# Interface edits in a minibinder against ribosomal protein uS8

The target was small ribosomal subunit protein uS8 from *Aliivibrio fischeri*.

Target sequence: MSMQDPISDMLTRVRNGQSANKVAVKMPSSKLKVAIAALLKAEGYIADFAVEGDIKPELEITLKYFQAKPVIEQIQRVSRPGLRVYKKNDALPSVMGGLGIAVVSTSKGLMSDRAARKAGLGGEIICYVA

Starting minibinder: DPDELFNRGLSPEERRERRRARLMVTAERYLDRVAELFDPEEFLDILERETRRVLRDDPDDEEVKALLKRVKRAKRALAAALARAAQ

Modelled complex:
Amino acid sequence: MSMQDPISDMLTRVRNGQSANKVAVKMPSSKLKVAIAALLKAEGYIADFAVEGDIKPELEITLKYFQAKPVIEQIQRVSRPGLRVYKKNDALPSVMGGLGIAVVSTSKGLMSDRAARKAGLGGEIICYVA
Amino acid sequence: DPDELFNRGLSPEERRERRRARLMVTAERYLDRVAELFDPEEFLDILERETRRVLRDDPDDEEVKALLKRVKRAKRALAAALARAAQ
């Protein structure tokens, strides 16, 4: 019937995979999921990601660990299809004093809260990662 | 408030332990690649501040002391690299 929030599904798969010490997790690919994965890789939260398949492309995320502990300890959906959350530049949240990130969808693309602040941009708060 | 969301149900001691653990993981994530980060000077300032915060809770923590030295060294190296690029 409906995957009302495919991004929530993505984040749940990542969270569960980290808790279960999995090497990787897979999910149906989408442009937004790939953008999130790219940001997580650039920020050092995952080891890698790849998309495979022509007809029904699948996103694979290779999870990252440090001293046998998940690098992603917390990942939480914020803005949801039934309740969107937008913040202006001066109201962007800080996560764990700056040790974590908020993933922000801006007019210039998906970026961390730090990058959005420096660019003078607000946007939709997709998730918190720490 | 993301911090309150993440820390819900934790005792003060558990919050301190989480803060320390997140600091150490964050340092591993970034220190060897700091020049590749968005605004690496700001990030190193954040990392130093948070390292000092954890060290105040346990001044005899040798691992966190060593991290502080690494962070200070990284800040000096970045500053020197930026000064050379500006010449």
């Amino acid at each position: 019937m409906s995957m009302q929030d495919p991004i929530s599904d993505m984040l749940t798969r990542v969270r569960n995979g980290q808790s279960a010490n999995k090497v990787a997790v897979k999910m149906p690919s989408s442009k937004l999921k790939v953008a999130i994965a790219a940001l997580l890789k650039a920020e050092g939260y995952i080891a890698d990601f790849a998309v495979e398949g022509d007809i029904k492309p699948e996103l694979e995320i290779t999870l990252k660990y440090f001293q046998a502990k998940p690098v992603i300890e917390q990942i939480q959906r914020v803005s949801r299809p039934g309740l969107r959350v937008y913040k202006k530049n001066d109201a962007l949240p800080s996560v764990m004093g700056g040790l974590g990130i908020a993933v922000v969808s801006t007019s210039k693309g998906l970026m961390s809260d730090r990058a959005a602040r420096k660019a003078g941009l607000g946007g939709e708060i997709i998730c918190y990662v720490a | 408030d993301p911090d309150e969301l993440f820390n819900r149900g934790l005792s003060p001691e558990e919050r301190r332990e989480r803060r320390r653990a997140r600091l150490m993981v964050t340092a591993e994530r970034y220190l060897d690649r700091v020049a590749e980060l968005f605004d690496p000077e700001e990030f190193l300032d954040i990392l130093e501040r948070e390292t000092r915060r954890v060290l105040r809770d346990d001044p005899d923590d040798e691992e966190v002391k060593a991290l502080l030295k690494r962070v200070k060294r990284a800040k000096r190296a970045l500053a020197a690299a930026l000064a050379r690029a500006a010449q």

All structures and binding effects described here were computed and would need confirming by experiment.

## Binder helix 2 and the following loop

The first mutant changed binder Arg22 to Gln and Met24 to Phe, both in helix 2, and was predicted to bind slightly more tightly. Arg22 had formed a salt bridge with target Glu73 and a hydrogen bond to the Val71 backbone, whereas the shorter, neutral Gln rested against target Leu99 and Ala130. Either residue at position 24 only grazed target Phe66. The contacts did not clearly explain the gain. This mutant became the parent sequence, the basis for further edits and comparisons.

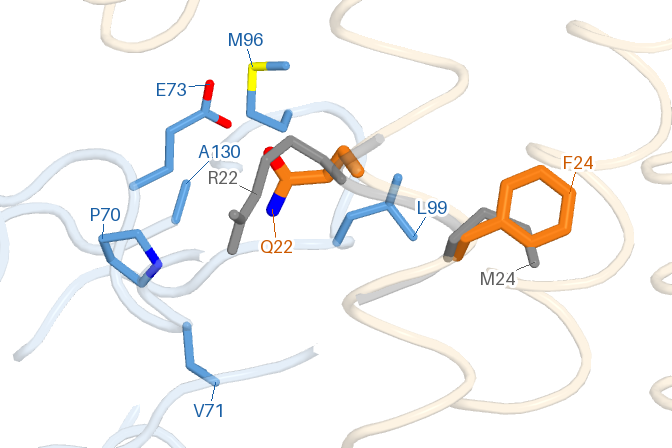
Arg22 to Gln and Met24 to Phe near target Glu73, Leu99 and Ala130, with old side chains gray, new ones orange and target residues blue. Each close-up shows one of several predicted models, with close polar atoms joined by dashes; a bond that most other predictions lack is treated as absent in the text.

Thr26 to Gly in helix 2, with Phe38 to Glu in the loop, slightly outperformed the parent sequence in silico. Thr26 had touched target Leu99, and Phe38 had lain against target Arg114, Ala115 and Lys118. Neither replacement made a lasting contact, but binder Gln22 gained a hydrogen bond to target Glu73 and binder Phe6 reached target Val129, which may have compensated. Both edits were kept.

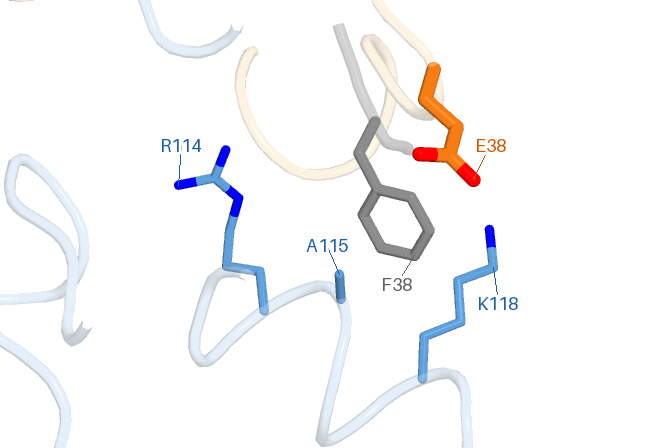
Phe38 to Glu beside target Arg114, Ala115 and Lys118.

Arg29 to Ser, in helix 2, was predicted to weaken binding greatly. The long Arg had lain along target Gly44, Tyr45 and Val71, formed a salt bridge with Glu43, and hydrogen-bonded to Tyr45 and the backbones of Glu43 and Leu99. Ser, apparently too short to fill this site, merely brushed target Phe66. Arg29 stayed.

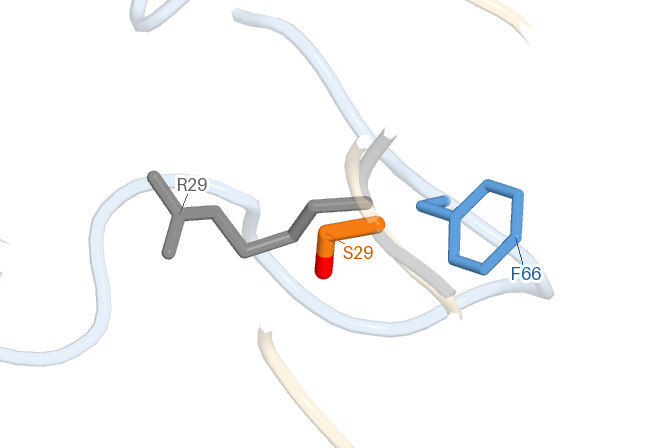
Arg29 to Ser near target Phe66, with the old binder laid onto the new pose.

Restoring Gln22 to Arg while changing Val25 to Ile left predicted binding about the same. Arg replaced the hydrogen bond to target Glu73 with a salt bridge, and Ile met target Val71 as Val had. These looked like even exchanges, and neither was kept.

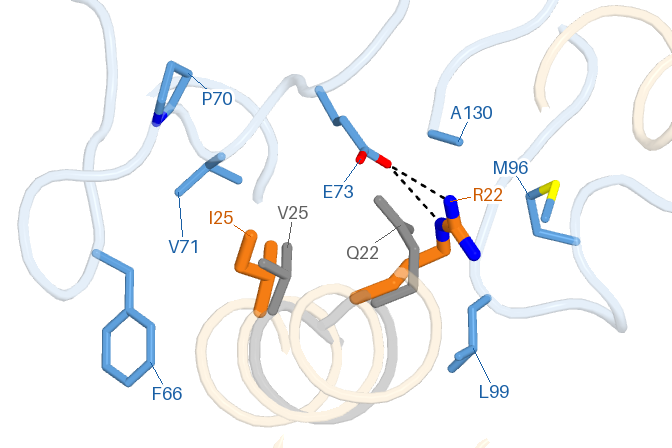
Gln22 to Arg and Val25 to Ile near target Val71, Glu73, Met96 and Leu99.

With Glu28 to Gln, the binder was about as likely to bind, by the model. Both similarly sized side chains leaned on target Phe66, suggesting that the charge mattered little. The parent sequence was retained.

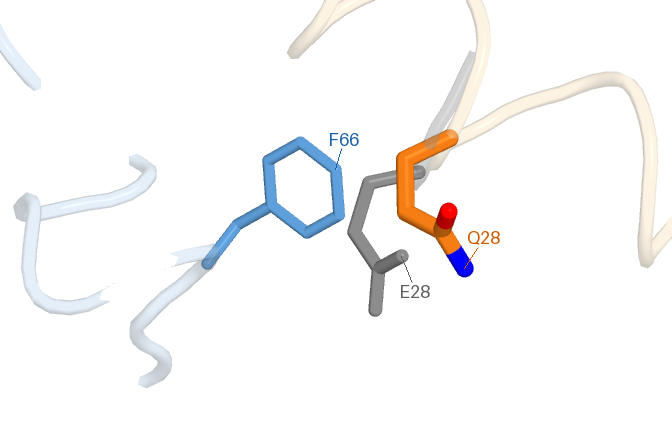
Glu28 to Gln beside target Phe66.

## Binder helix 2 with helices 1 and 3

Arg29 to Leu, paired with Ile46 to Val in helix 3, was expected to bind about as well as the parent sequence. Leu lost the polar bonds of Arg but still covered target Gly44, Tyr45 and Val71, and Val stayed against target Gly98. Binder Tyr30 gained a hydrogen bond to target Arg114, possibly offsetting the loss. The pair was not adopted.

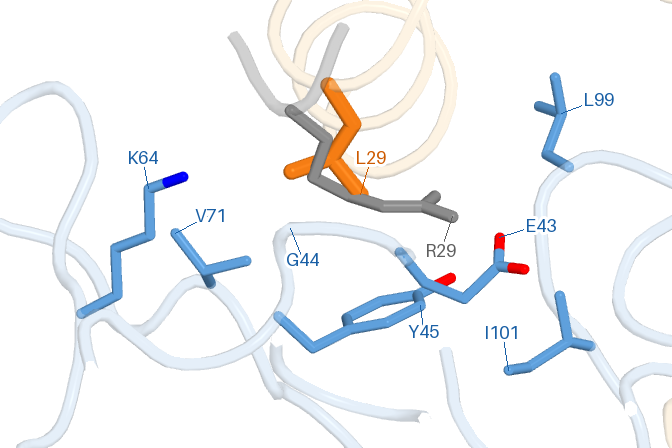
Arg29 to Leu among target Glu43, Gly44, Tyr45 and Val71.

Combining Arg29 to Leu with Leu5 to Phe, in helix 1, roughly matched the parent sequence in silico. Phe5 preserved the contact with target Gln76, Leu29 covered target Gly44 and Tyr45, and binder Tyr30 again bonded to target Arg114. Nonpolar bulk at position 29 seemed sufficient in this setting, though neither edit was carried forward.

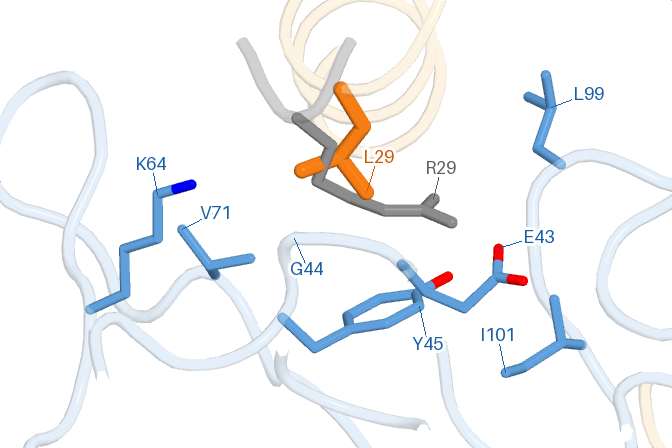
Arg29 to Leu near target Gly44, Tyr45 and Leu99.

Asp3 to Ile and Asn7 to Ile, both in helix 1, made little difference to predicted binding. The hydrogen bond from Asp3 to the target Met96 backbone disappeared, as did the faint contact of Asn7 with that residue. New contacts from binder Asp1 and Glu4 to target Gln76 suggested that the helix had compensated by shifting. The parent sequence stood.

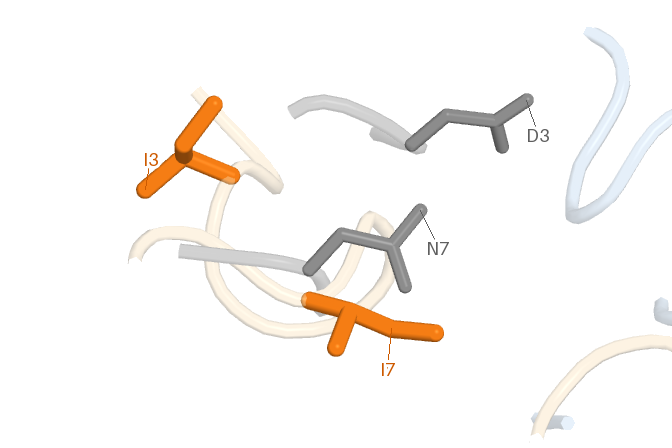
Asp3 to Ile and Asn7 to Ile, with the old binder laid onto the new pose and no target residue close enough to draw.

The mutant carrying Asp3 to Glu and, in helix 3, Arg49 to Thr was expected to be a weaker binder. Asp3 and Arg49 had hydrogen-bonded to the target backbone at Met96 and Gly97, respectively. Glu only skimmed that loop and the short Thr made no stable contact, so the loop was probably held less well. Both edits were dropped.

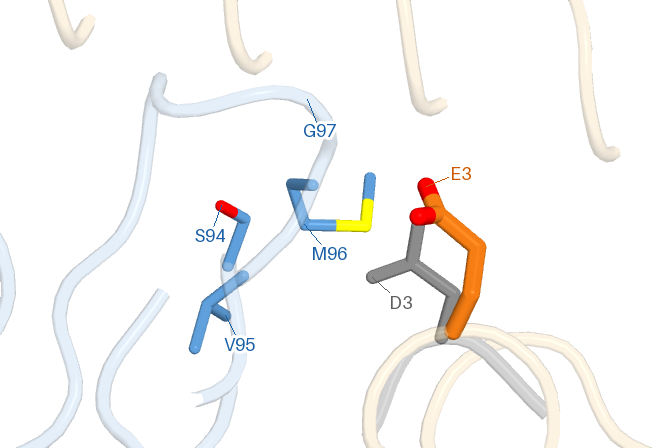
Asp3 to Glu beside target Val95, Met96 and Gly97.

Arg29 to Ile with Ile46 to Val underperformed in silico and was set aside. Ile29 touched target Tyr45 and Val71 but missed Gly44 and made no polar bonds. Since Leu29 had been tolerated alongside the same Val46, side-chain shape was a likely cause: Ile branches closer to the backbone and may fit this surface less well.

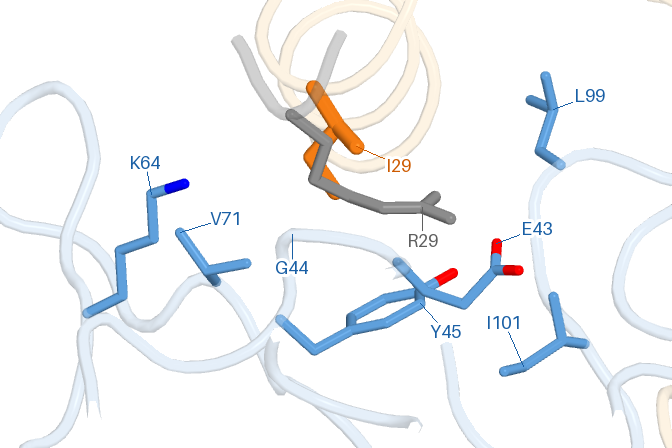
Arg29 to Ile among target Glu43, Gly44, Tyr45 and Val71.

Together, Gln22 to Arg and Arg49 to Glu were predicted to weaken binding. Arg22 regained its salt bridge with target Glu73, but Glu49 could not donate the hydrogen bond to the target Gly97 backbone. The earlier tolerance of Arg22 pointed toward position 49, although no mutant isolated it. Neither edit was retained.

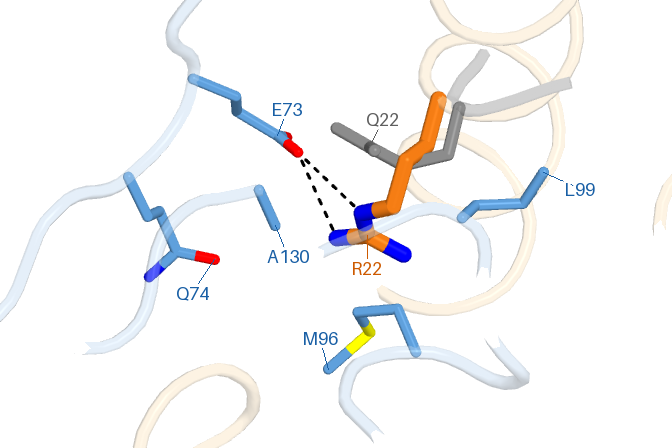
Gln22 to Arg near target Glu73, Met96 and Leu99.

## Around target Tyr128, Glu43 and Gly98

A mutant with Pro2 to Glu in helix 1 and Tyr30 to Leu in helix 2 was slightly more likely to bind, by the model. Glu2 hydrogen-bonded to target Tyr128 and stayed against Pro93, but lost contact with Val95. Leu30 still touched target Glu43, without the hydrogen bonds Tyr had made. These contacts did not reveal which edit helped, and both entered the parent sequence.

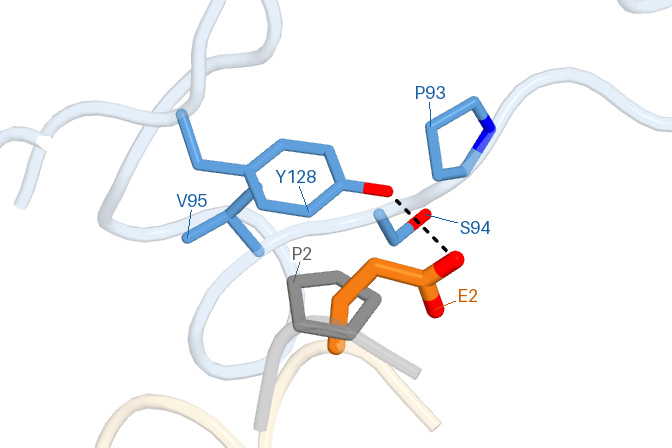
Pro2 to Glu beside target Pro93, Val95 and Tyr128.

With Asn7 to Thr and Ile46 to Trp, the binder was predicted to bind far more weakly. Ile46 had fitted against target Gly98 and Arg114, whereas Trp lay on Gly97 and Leu99. Thr7 made no lasting contact, and binder Arg18 and Gln22 lost touch with target Met96. The bulky ring may have displaced the binder, though the edits were not separated. Both were discarded.

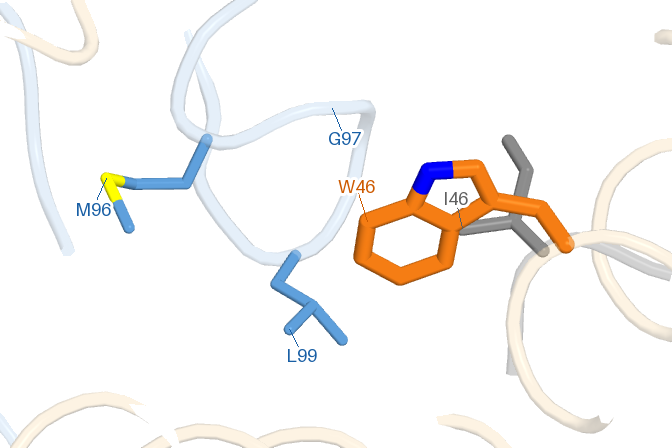
Ile46 to Trp near target Met96, Gly97 and Leu99, with the old binder laid onto the new pose.

Reverting Glu2 to Pro was predicted to strengthen binding, and the edit was kept. Pro gave up the hydrogen bond to target Tyr128 but again nestled against Pro93, Val95 and Tyr128, suggesting that this largely nonpolar patch preferred a compact ring to a charge. The reversion also left Tyr30 to Leu as the only net edit across two improvements, identifying it as favorable in the model.

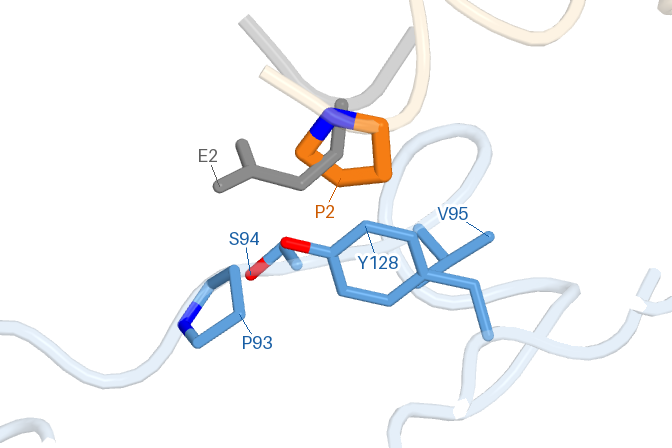
Glu2 to Pro beside target Pro93, Val95 and Tyr128.

Val25 to Ile with Arg29 to Leu was expected to give a much weaker binder. Ile25 still met target Val71, and Leu29 again kept only nonpolar contacts. In addition, binder Leu30 lost target Glu43, and binder Arg33 lost its hydrogen bond to the target Ala42 backbone. Leu29 had been tolerated beside Tyr30, so the polar bonds of Arg29 may have mattered more once that Tyr was gone, although a role for Ile25 was not excluded. The parent sequence was unchanged.

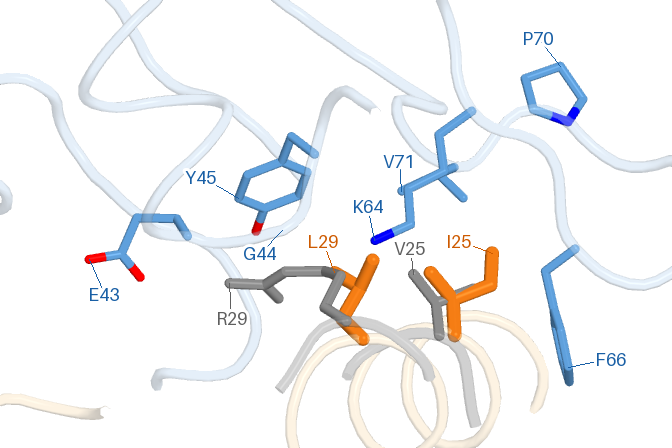
Arg29 to Leu and Val25 to Ile near target Glu43, Gly44, Tyr45 and Val71.

Val25 to Ile with Ile46 to Val performed on a par with the parent sequence in silico. These conservative edits preserved the contacts with target Val71 and Gly98, and although Val46 no longer reached target Arg114, binder Phe43 now did. They were not adopted.

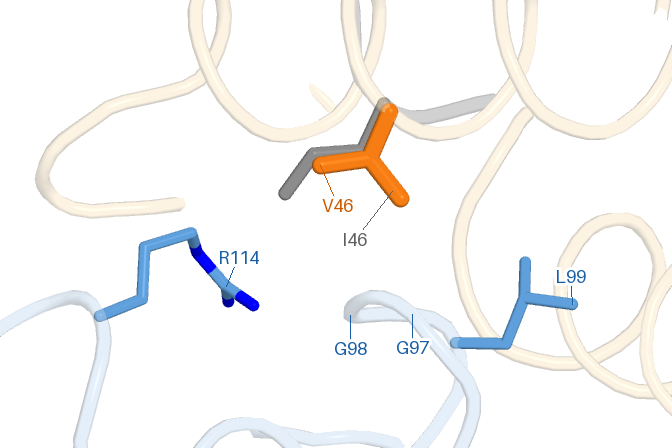
Ile46 to Val near target Gly98 and Arg114.

## The whole interface

The best design carried Arg22 to Gln, Met24 to Phe, Thr26 to Gly, Tyr30 to Leu and Phe38 to Glu. It was predicted to bind far more tightly than the starting minibinder, with a confidently modelled interface.

Final sequence: DPDELFNRGLSPEERRERRRAQLFVGAERLLDRVAELEDPEEFLDILERETRRVLRDDPDDEEVKALLKRVKRAKRALAAALARAAQ

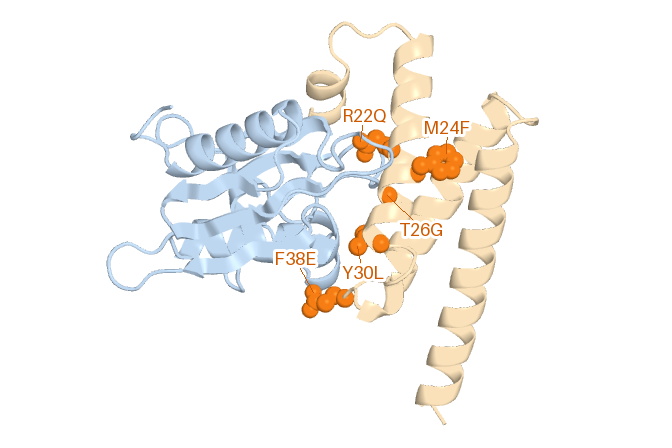
The final complex, with the target pale blue, the binder pale orange and side chains that differ from the start as orange spheres.

The predictions favored Arg at binder position 29, where it combined nonpolar contact and polar bonds around target Glu43, Tyr45 and Val71, with Leu beside it at position 30. In helix 1, they preferred Pro2 to Glu against target Pro93, Val95 and Tyr128. Binder Phe6 covered the neighboring surface and binder Arg18 paired with target Glu73, though neither was varied. Along the target loop at Gly97 and Gly98, the model appeared to favor a modest aliphatic residue, Ile or Val, at binder position 46 and a long hydrogen-bond donor, Arg, at 49. Gln or Arg at 22, Val or Ile at 25, and Glu or Gln at 28 could each be accommodated.

The predictions argued most directly against a small residue such as Ser at position 29. On the less certain evidence of paired edits, they also disfavored Ile29, Leu29 without Tyr30, a bulky Trp at 46, and Thr or Glu at 49.